# Design review: a nanobody against a DUF86 domain-containing protein

Target, a DUF86 domain-containing protein from Fusobacteriaceae: MSPNIANDLLYILSILESIGKLSEYTKGYSDAEEFFEVVNQMPFNASLSLLVNIGEASGKMSKELREKHVNIPWKTMKNFRNRVAYDYVNLNIFIISDVIKDKLPSILENLEDIVSVELNNKKFILEEYQDAYRQQVL

Starting nanobody, numbered sequentially rather than by an antibody scheme: QVQLQESGGGLVQAGGSLRLSCKASGIISSINSMTWYRQAPGKERELVALITRTGITDTVDSVKGRFTISRDNVQNTVYLEMNNLKPEDTAVYYCNALEVRRGAEYWGQGTQVTVSS

Predicted starting complex, target first:
């Protein structure tokens, strides 16, 4: 497996972990305003940091992988970082809630399918995936 | 937690057709892909075709245009339609499932396909 492909696996796992944490943090809150205010905004601010991580990891994904899997909104995901870091004055808590609850689950499913495709194609090595997965505790 | 059962193999003359089935049972909601592999005597096991939960399909170049993979979500069964069979397609065909979230891989017992000239 080439070094660029090995890095892609680590970036995908980082994104999957971040989506998992976002799901946990927002679990039990159907109201974006309630979630925004809980525990002095600590879970909300943590959620913004996780969205930044998703954007950063998406931006580091190899061109080869991104061009092969065009069904993933790579540019949209990369822009999560820019929206949080650059436009936070204009952040809309309802838009953030929509991304987490309505957009990220589909992205997670598609990313997991990419991992399965690349494992079958031997671009990702199953034993390396299993080792990396255990280290991230997802 | 997942069991895979292949069926549909057999003996067929060159140019003939077969349809392989792989029925998945157990806790199957987290399976990301189901894949047909084959292994001919003295050769390494090779990917033939795959289908993912989101509908991505792929087939190895040597069988493109002859083999088609499809899925029946009601019966939880994946099919491999094999047309214009050639003696080099002779192999044991294995169904494989991957569950990415658990890092788990599942295999069926295999079904023999023999193509006589």
């Amino acid at each position: 497996m080439s070094p660029n492909i090995a890095n892609d696996l680590l970036y995908i796992l980082s994104i999957l972990e971040s989506i998992g944490k976002l799901s946990e943090y927002t679990k039990g809150y159907s109201d974006a305003e309630e979630f925004f205010e809980v525990v002095n905004q600590m879970p909300f601010n943590a959620s913004l940091s996780l969205l930044v991580n998703i954007g950063e990891a998406s931006g580091k994904m190899s061109k080869e992988l991104r061009e092969k899997h065009v069904n993933i909104p790579w540019k949209t995901m990369k822009n999560f970082r820019n929206r949080v870091a650059y436009d936070y004055v204009n952040l809309n808590i309802f838009i953030i809630s929509d991304v987490i609850k309505d957009k990220l689950p589909s992205i997670l499913e598609n990313l997991e399918d990419i991992v399965s495709v690349e494992l079958n194609n031997k671009k990702f090595i199953l034993e390396e995936y299993q080792d990396a997965y255990r280290q991230q505790v997802l | 937690q997942v069991q895979l059962q292949e069926s549909g193999g057999g003996l067929v003359q060159a140019g003939g057709s077969l349809r392989l089935s792989c029925k998945a049972s157990g806790i199957i909601s987290s399976i990301n892909s189901m894949t047909w592999y084959r292994q001919a005597p003295g050769k390494e096991r090779e990917l033939v075709a795959l289908i993912t939960r989101t509908g991505i399909t792929d087939t190895v170049d040597s069988v493109k245009g002859r083999f088609t993979i499809s899925r029946d979500n009601v019966q939880n069964t994946v099919y491999l339609e094999m047309n214009n069979l050639k003696p080099e397609d002779t192999a044991v065909y294995y169904c494989n499932a991957l569950e990415v979230r658990r890092g788990a891989e599942y295999w069926g017992q295999g079904t023999q396909v023999t193509v006589s000239s």

Every structure and outcome here reflects a computed view of the interface, not a laboratory measurement.

## CDR1 and CDR2 along the target's helix

The first variant made S33L in CDR1, where Ser33 had hydrogen-bonded to the target's Asn120. Introducing it brought a large decline in predicted binding, and the starting design remained the template. No reliable binding arrangement emerged. Leucine cannot supply the serine's hydrogen bond and may also have been too bulky.

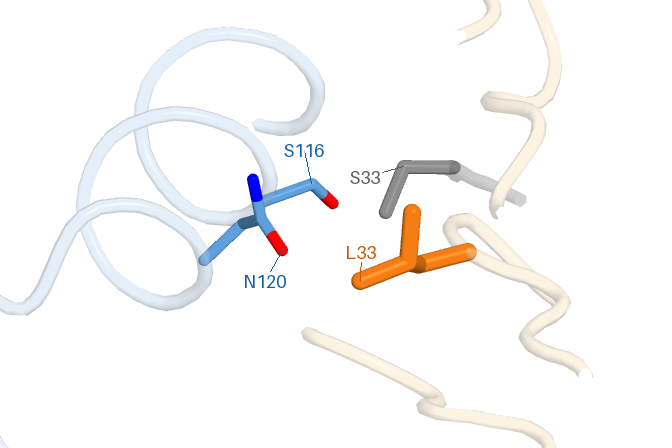
S33L near target Ser116 and Asn120, with the old side chain gray, the new one orange and target residues blue. Dashes in these pictures mark polar contacts in a single prediction; a bond that most other predictions lack is treated as absent in the text.

R53K changed a CDR2 arginine that had rested against the target's Glu109 and formed salt bridges with Glu109 and Glu112. Relative to the template, it left the predicted association about the same and was not kept. Lysine only grazed target Glu109 and Asp113, and the binder's Asn32 lost its bond to Asp113, so these contacts appeared dispensable.

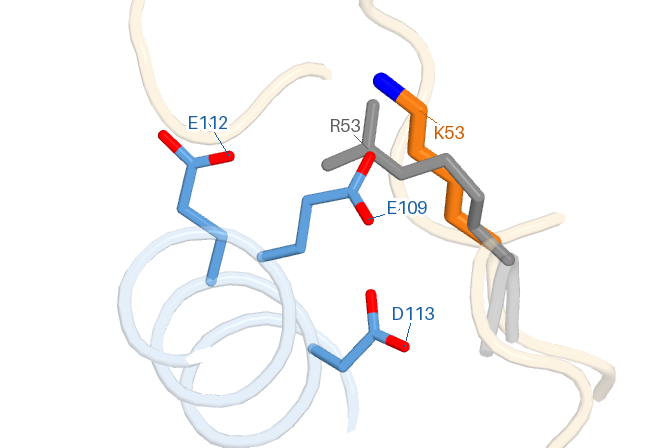
R53K with target Glu109, Glu112 and Asp113.

D58E lengthened a CDR2 side chain that had scarcely reached the target's Asn121. With it, the binder was predicted to grip better, and this variant became the template. Glu58 formed a salt bridge with target Lys68 and a hydrogen bond with Asn121, while the binder's Thr54 gained a bond to target Asn110. The extra methylene probably brought the carboxylate within reach of both partners, outweighing its closeness to the target's like-charged Glu118.

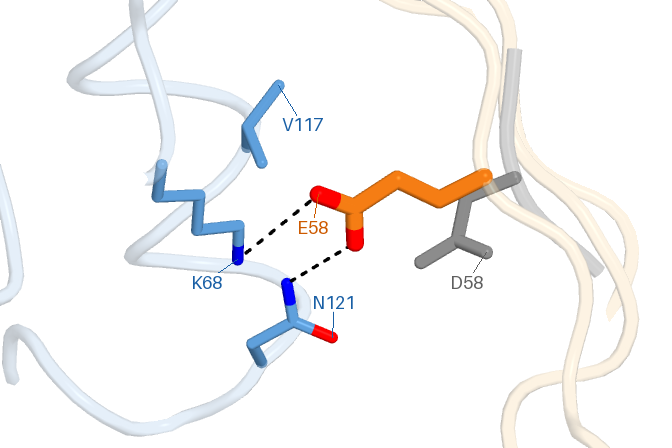
D58E with target Lys68, Val117 and Asn121.

## The CDR3 flank and the CDR2 face

E105L replaced a CDR3 glutamate that had lain against the target's Leu126. Predicted binding fell steeply, and the template kept Glu105. Leucine still met Leu126, but the binder's Arg53 lost its bonds to target Asp113, and Asn32 switched from Asp113 to Glu112. The local contacts did not explain the loss.

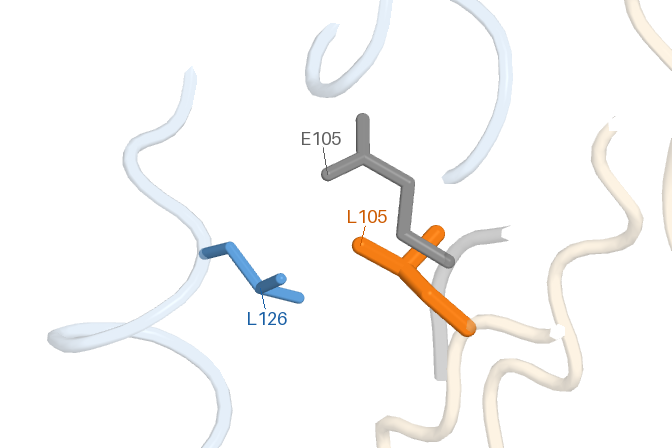
E105L with target Leu126.

The next variant paired T54N with L98S. Thr54 in CDR2 had contacted target Glu109 and hydrogen-bonded to Asn110 and Asp113, while Leu98 in CDR3 had leaned on target Ser116 and Leu119. The pair greatly weakened the modelled association and was dropped. Both new side chains made only glancing contacts, and the binder's Thr52 lost its bond to Asp113. Either the disrupted polar network or the missing nonpolar surface could have been responsible.

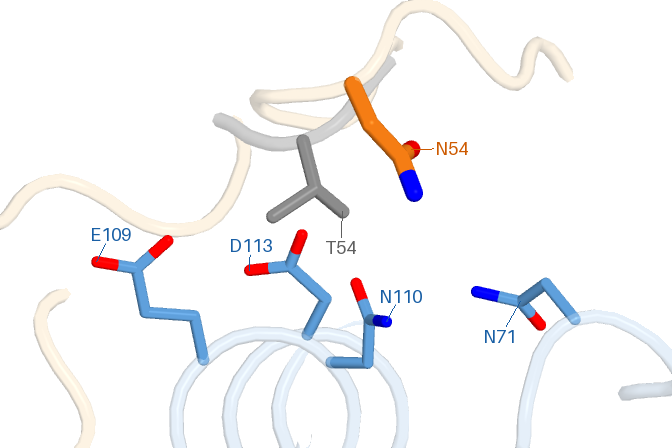
T54N with target Asn71, Glu109, Asn110 and Asp113.

L50T and R101W came together. Leu50 in CDR2 had covered target Val117 and Asn120, and Arg101 in CDR3 had formed a salt bridge with target Glu112. This binder was expected to grip far worse, so neither was retained. Thr50 hydrogen-bonded to Asn120 but gave up Val117, and Trp101 made a backbone hydrogen bond to target Tyr133 with no salt bridge. The new bonds apparently could not replace the lost packing and charge pairing.

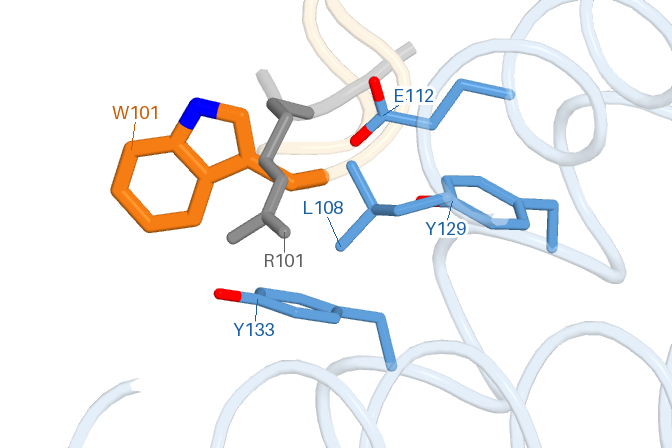
R101W with target Leu108, Glu112, Tyr129 and Tyr133.

N32Y was combined with E58L. Asn32 in CDR1 had touched target Glu112 and hydrogen-bonded to Asp113, while Glu58 had engaged target Lys68 and Asn121. The result was a large decline in predicted binding, and the template stood. The complex could not be modelled with confidence. Leucine could not reproduce the bonds of Glu58, and tyrosine may have crowded the helix, but the effects could not be separated.

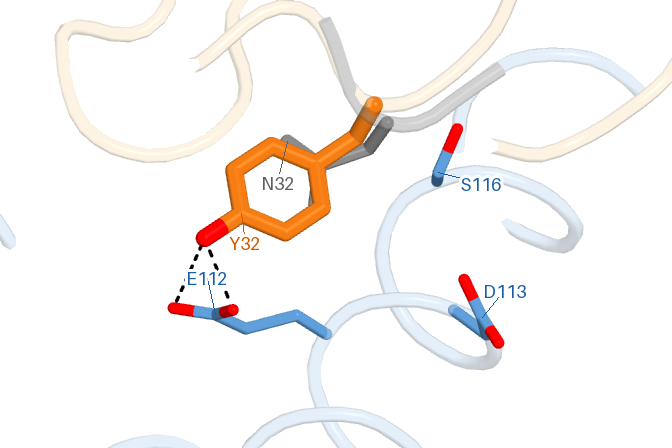
N32Y with target Glu112, Asp113 and Ser116.

## CDR3 at Val115, Tyr129 and Tyr133

V100L and G103P both altered CDR3. Val100 had nestled among target Glu112, Val115, Ser116 and Tyr129, with a backbone hydrogen bond to Tyr129. Gly103 had made a backbone hydrogen bond to target Gln130. Together the substitutions strengthened the predicted association, and both entered the template. Leu100 kept the valine's contacts except Ser116, while Pro103 exchanged the hydrogen bond for packing against Tyr129, Gln130 and Tyr133. Elsewhere, the binder's Ile56 met target Asp113 and Asn32 bonded to Glu112 instead of Asp113. Proline may have stiffened the loop and suited the aromatic rings, though neither substitution was tested alone.

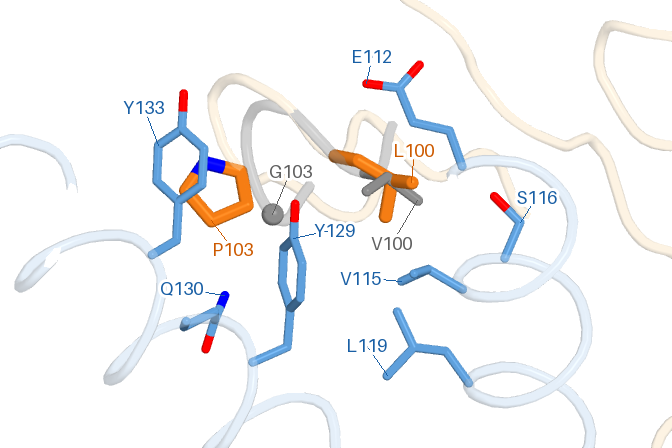
V100L and G103P with target Glu112, Val115, Ser116, Leu119, Tyr129, Gln130 and Tyr133.

L100W enlarged the leucine that had sat against target Glu112, Val115 and Tyr129. The modelled grip was far worse, and Leu100 stayed. Tryptophan reached target Leu13 and Leu16 but lost both the packing and the backbone bond to Tyr129. A site that accepted valine and leucine probably could not take an indole without displacing the loop.

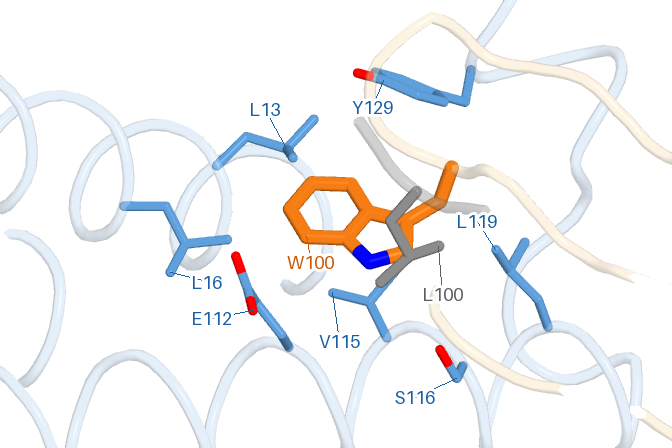
L100W with target Leu13, Leu16, Glu112, Val115 and Tyr129.

## Around Glu112, Asp113 and Asn120

N32R and S33T replaced the CDR1 residues that had hydrogen-bonded to target Glu112 and Asn120, respectively. Introducing them lowered predicted binding, and they were set aside. Arg32 formed salt bridges with target Glu109, Glu112 and Asp113, while Thr33 bonded to Ser116 instead of Asn120. The binder's Thr35, Ile56 and Glu105 all lost packing, suggesting that the added charge pairs came with a poorer overall fit.

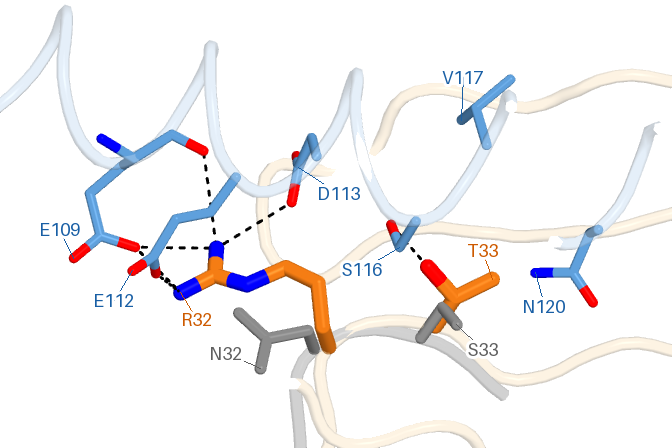
N32R and S33T with target Glu109, Glu112, Asp113, Ser116 and Asn120.

R101N was paired with P103K. Arg101 had held target Glu112 by a salt bridge and Tyr133 by a backbone hydrogen bond, and Pro103 had rested on target Tyr129, Gln130 and Tyr133. The computed association was weaker than the template's, so neither was adopted. Asn101 merely brushed Glu112. Lys103 made a backbone bond to Gln130 and touched Tyr133, but missed Tyr129. Losses at either position could have contributed.

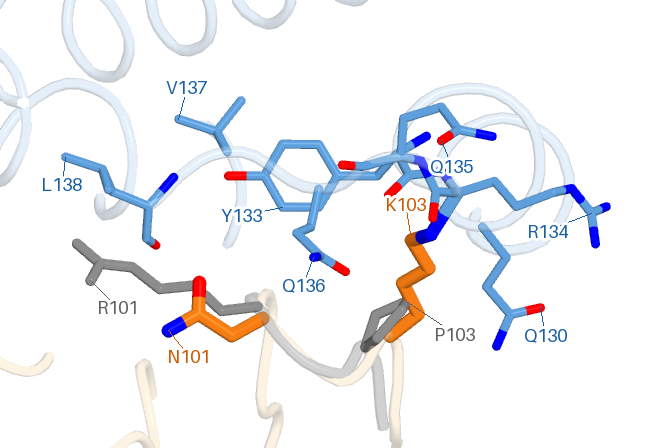
R101N and P103K with target Gln130, Tyr133 and the residues that follow.

T52H changed a CDR2 threonine that had touched and hydrogen-bonded to the target's Asp113. The binder was predicted to grip far worse, and Thr52 was retained. Histidine spread across target Asp113, Ser116 and Val117 without that bond. The binder's Ser33 and Thr35 also lost contacts with target Asn120, so the ring may have wedged its neighbors away from the helix.

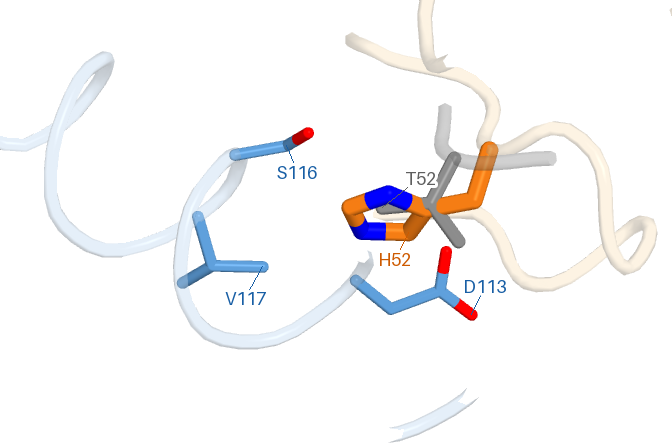
T52H with target Asp113, Ser116 and Val117.

N32T and S33A altered the CDR1 pair that had bonded to target Glu112 and Asn120. Predicted binding declined, leaving the template unchanged. Thr32 hydrogen-bonded to target Ser116, which Ala33 only skimmed. Every replacement of Ser33 had lost the Asn120 bond and fared worse, which suggested that it mattered, although only S33L was tested alone.

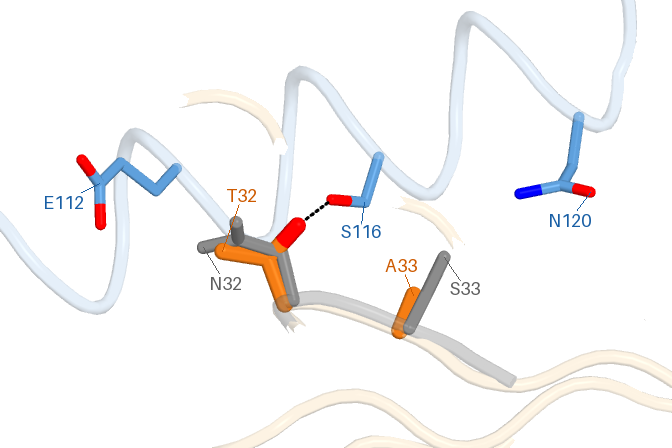
N32T and S33A with target Glu112, Ser116 and Asn120.

## The CDR2 edge and the CDR3 contacts

I56F came with R101H. Ile56 in CDR2 had lain against target Asp113, and Arg101 had bonded to target Glu112 and Tyr133. The pair did not appreciably alter the predicted association and was not carried forward. Phe56 settled on target Val117, while His101 hydrogen-bonded to Glu112 and kept the backbone bond to Tyr133. A salt bridge therefore seemed optional here, unless phenylalanine offset its loss.

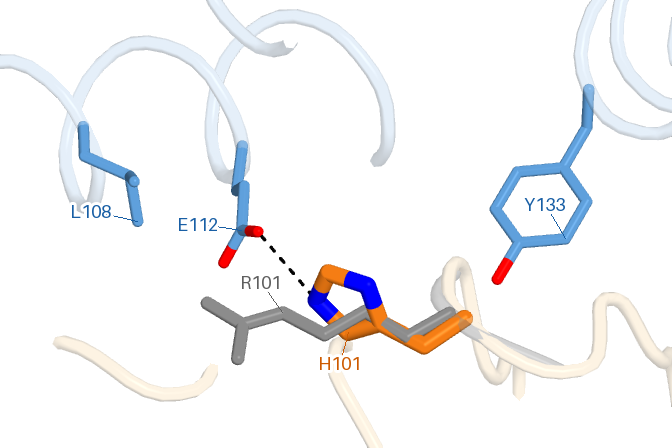
R101H with target Leu108, Glu112 and Tyr133.

L98D replaced the CDR3 leucine that had packed against the target's Leu119. The expected grip was far worse, and the substitution was discarded. No dependable pose was found. Placing a carboxylate against a leucine was probably costly, and the earlier variant carrying polar Ser98 had also fared badly.

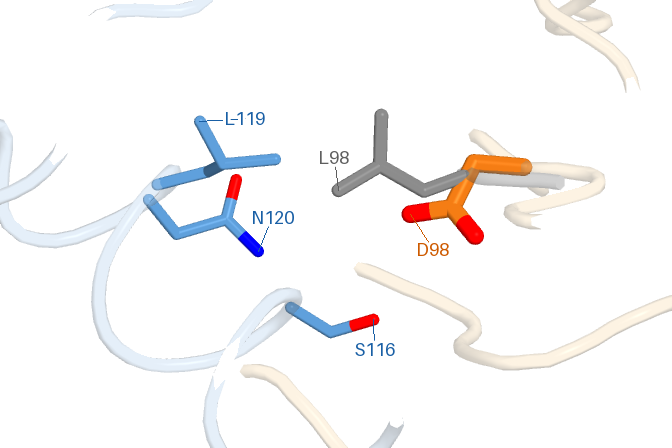
L98D with target Ser116, Leu119 and Asn120.

## What the target wanted

The best design carried D58E, V100L and G103P, and was predicted to bind far better than the start, with a confidently modelled interface.

Final sequence: QVQLQESGGGLVQAGGSLRLSCKASGIISSINSMTWYRQAPGKERELVALITRTGITETVDSVKGRFTISRDNVQNTVYLEMNNLKPEDTAVYYCNALELRRPAEYWGQGTQVTVSS

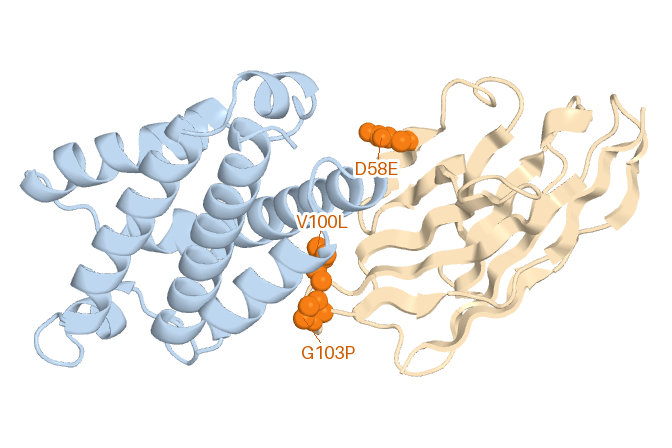
The final complex, with the target pale blue, the binder pale orange and side chains that differ from the start as orange spheres.

The predictions favored small polar binder residues along the target's helix: Ser33, joined by Thr35 and Tyr37, at target Asn120, and Thr52 and Thr54 at target Asp113. Binder position 58 did best with a glutamate long enough to reach target Lys68 and Asn121. Leucines at binder positions 50, 98 and 100 covered target Val117, Leu119 and Val115, respectively. Pro103 lay against the target's Tyr129 and Tyr133, and position 101 fared best when it bonded to target Glu112.

The predictions argued against bulky replacements at binder positions 33, 52 and 100, a polar residue at 98, and leucine in place of Glu105. Extra salt bridges to the target's acidic patch were no guarantee of a predicted gain, and preserving the close fit along the helix appeared to matter more.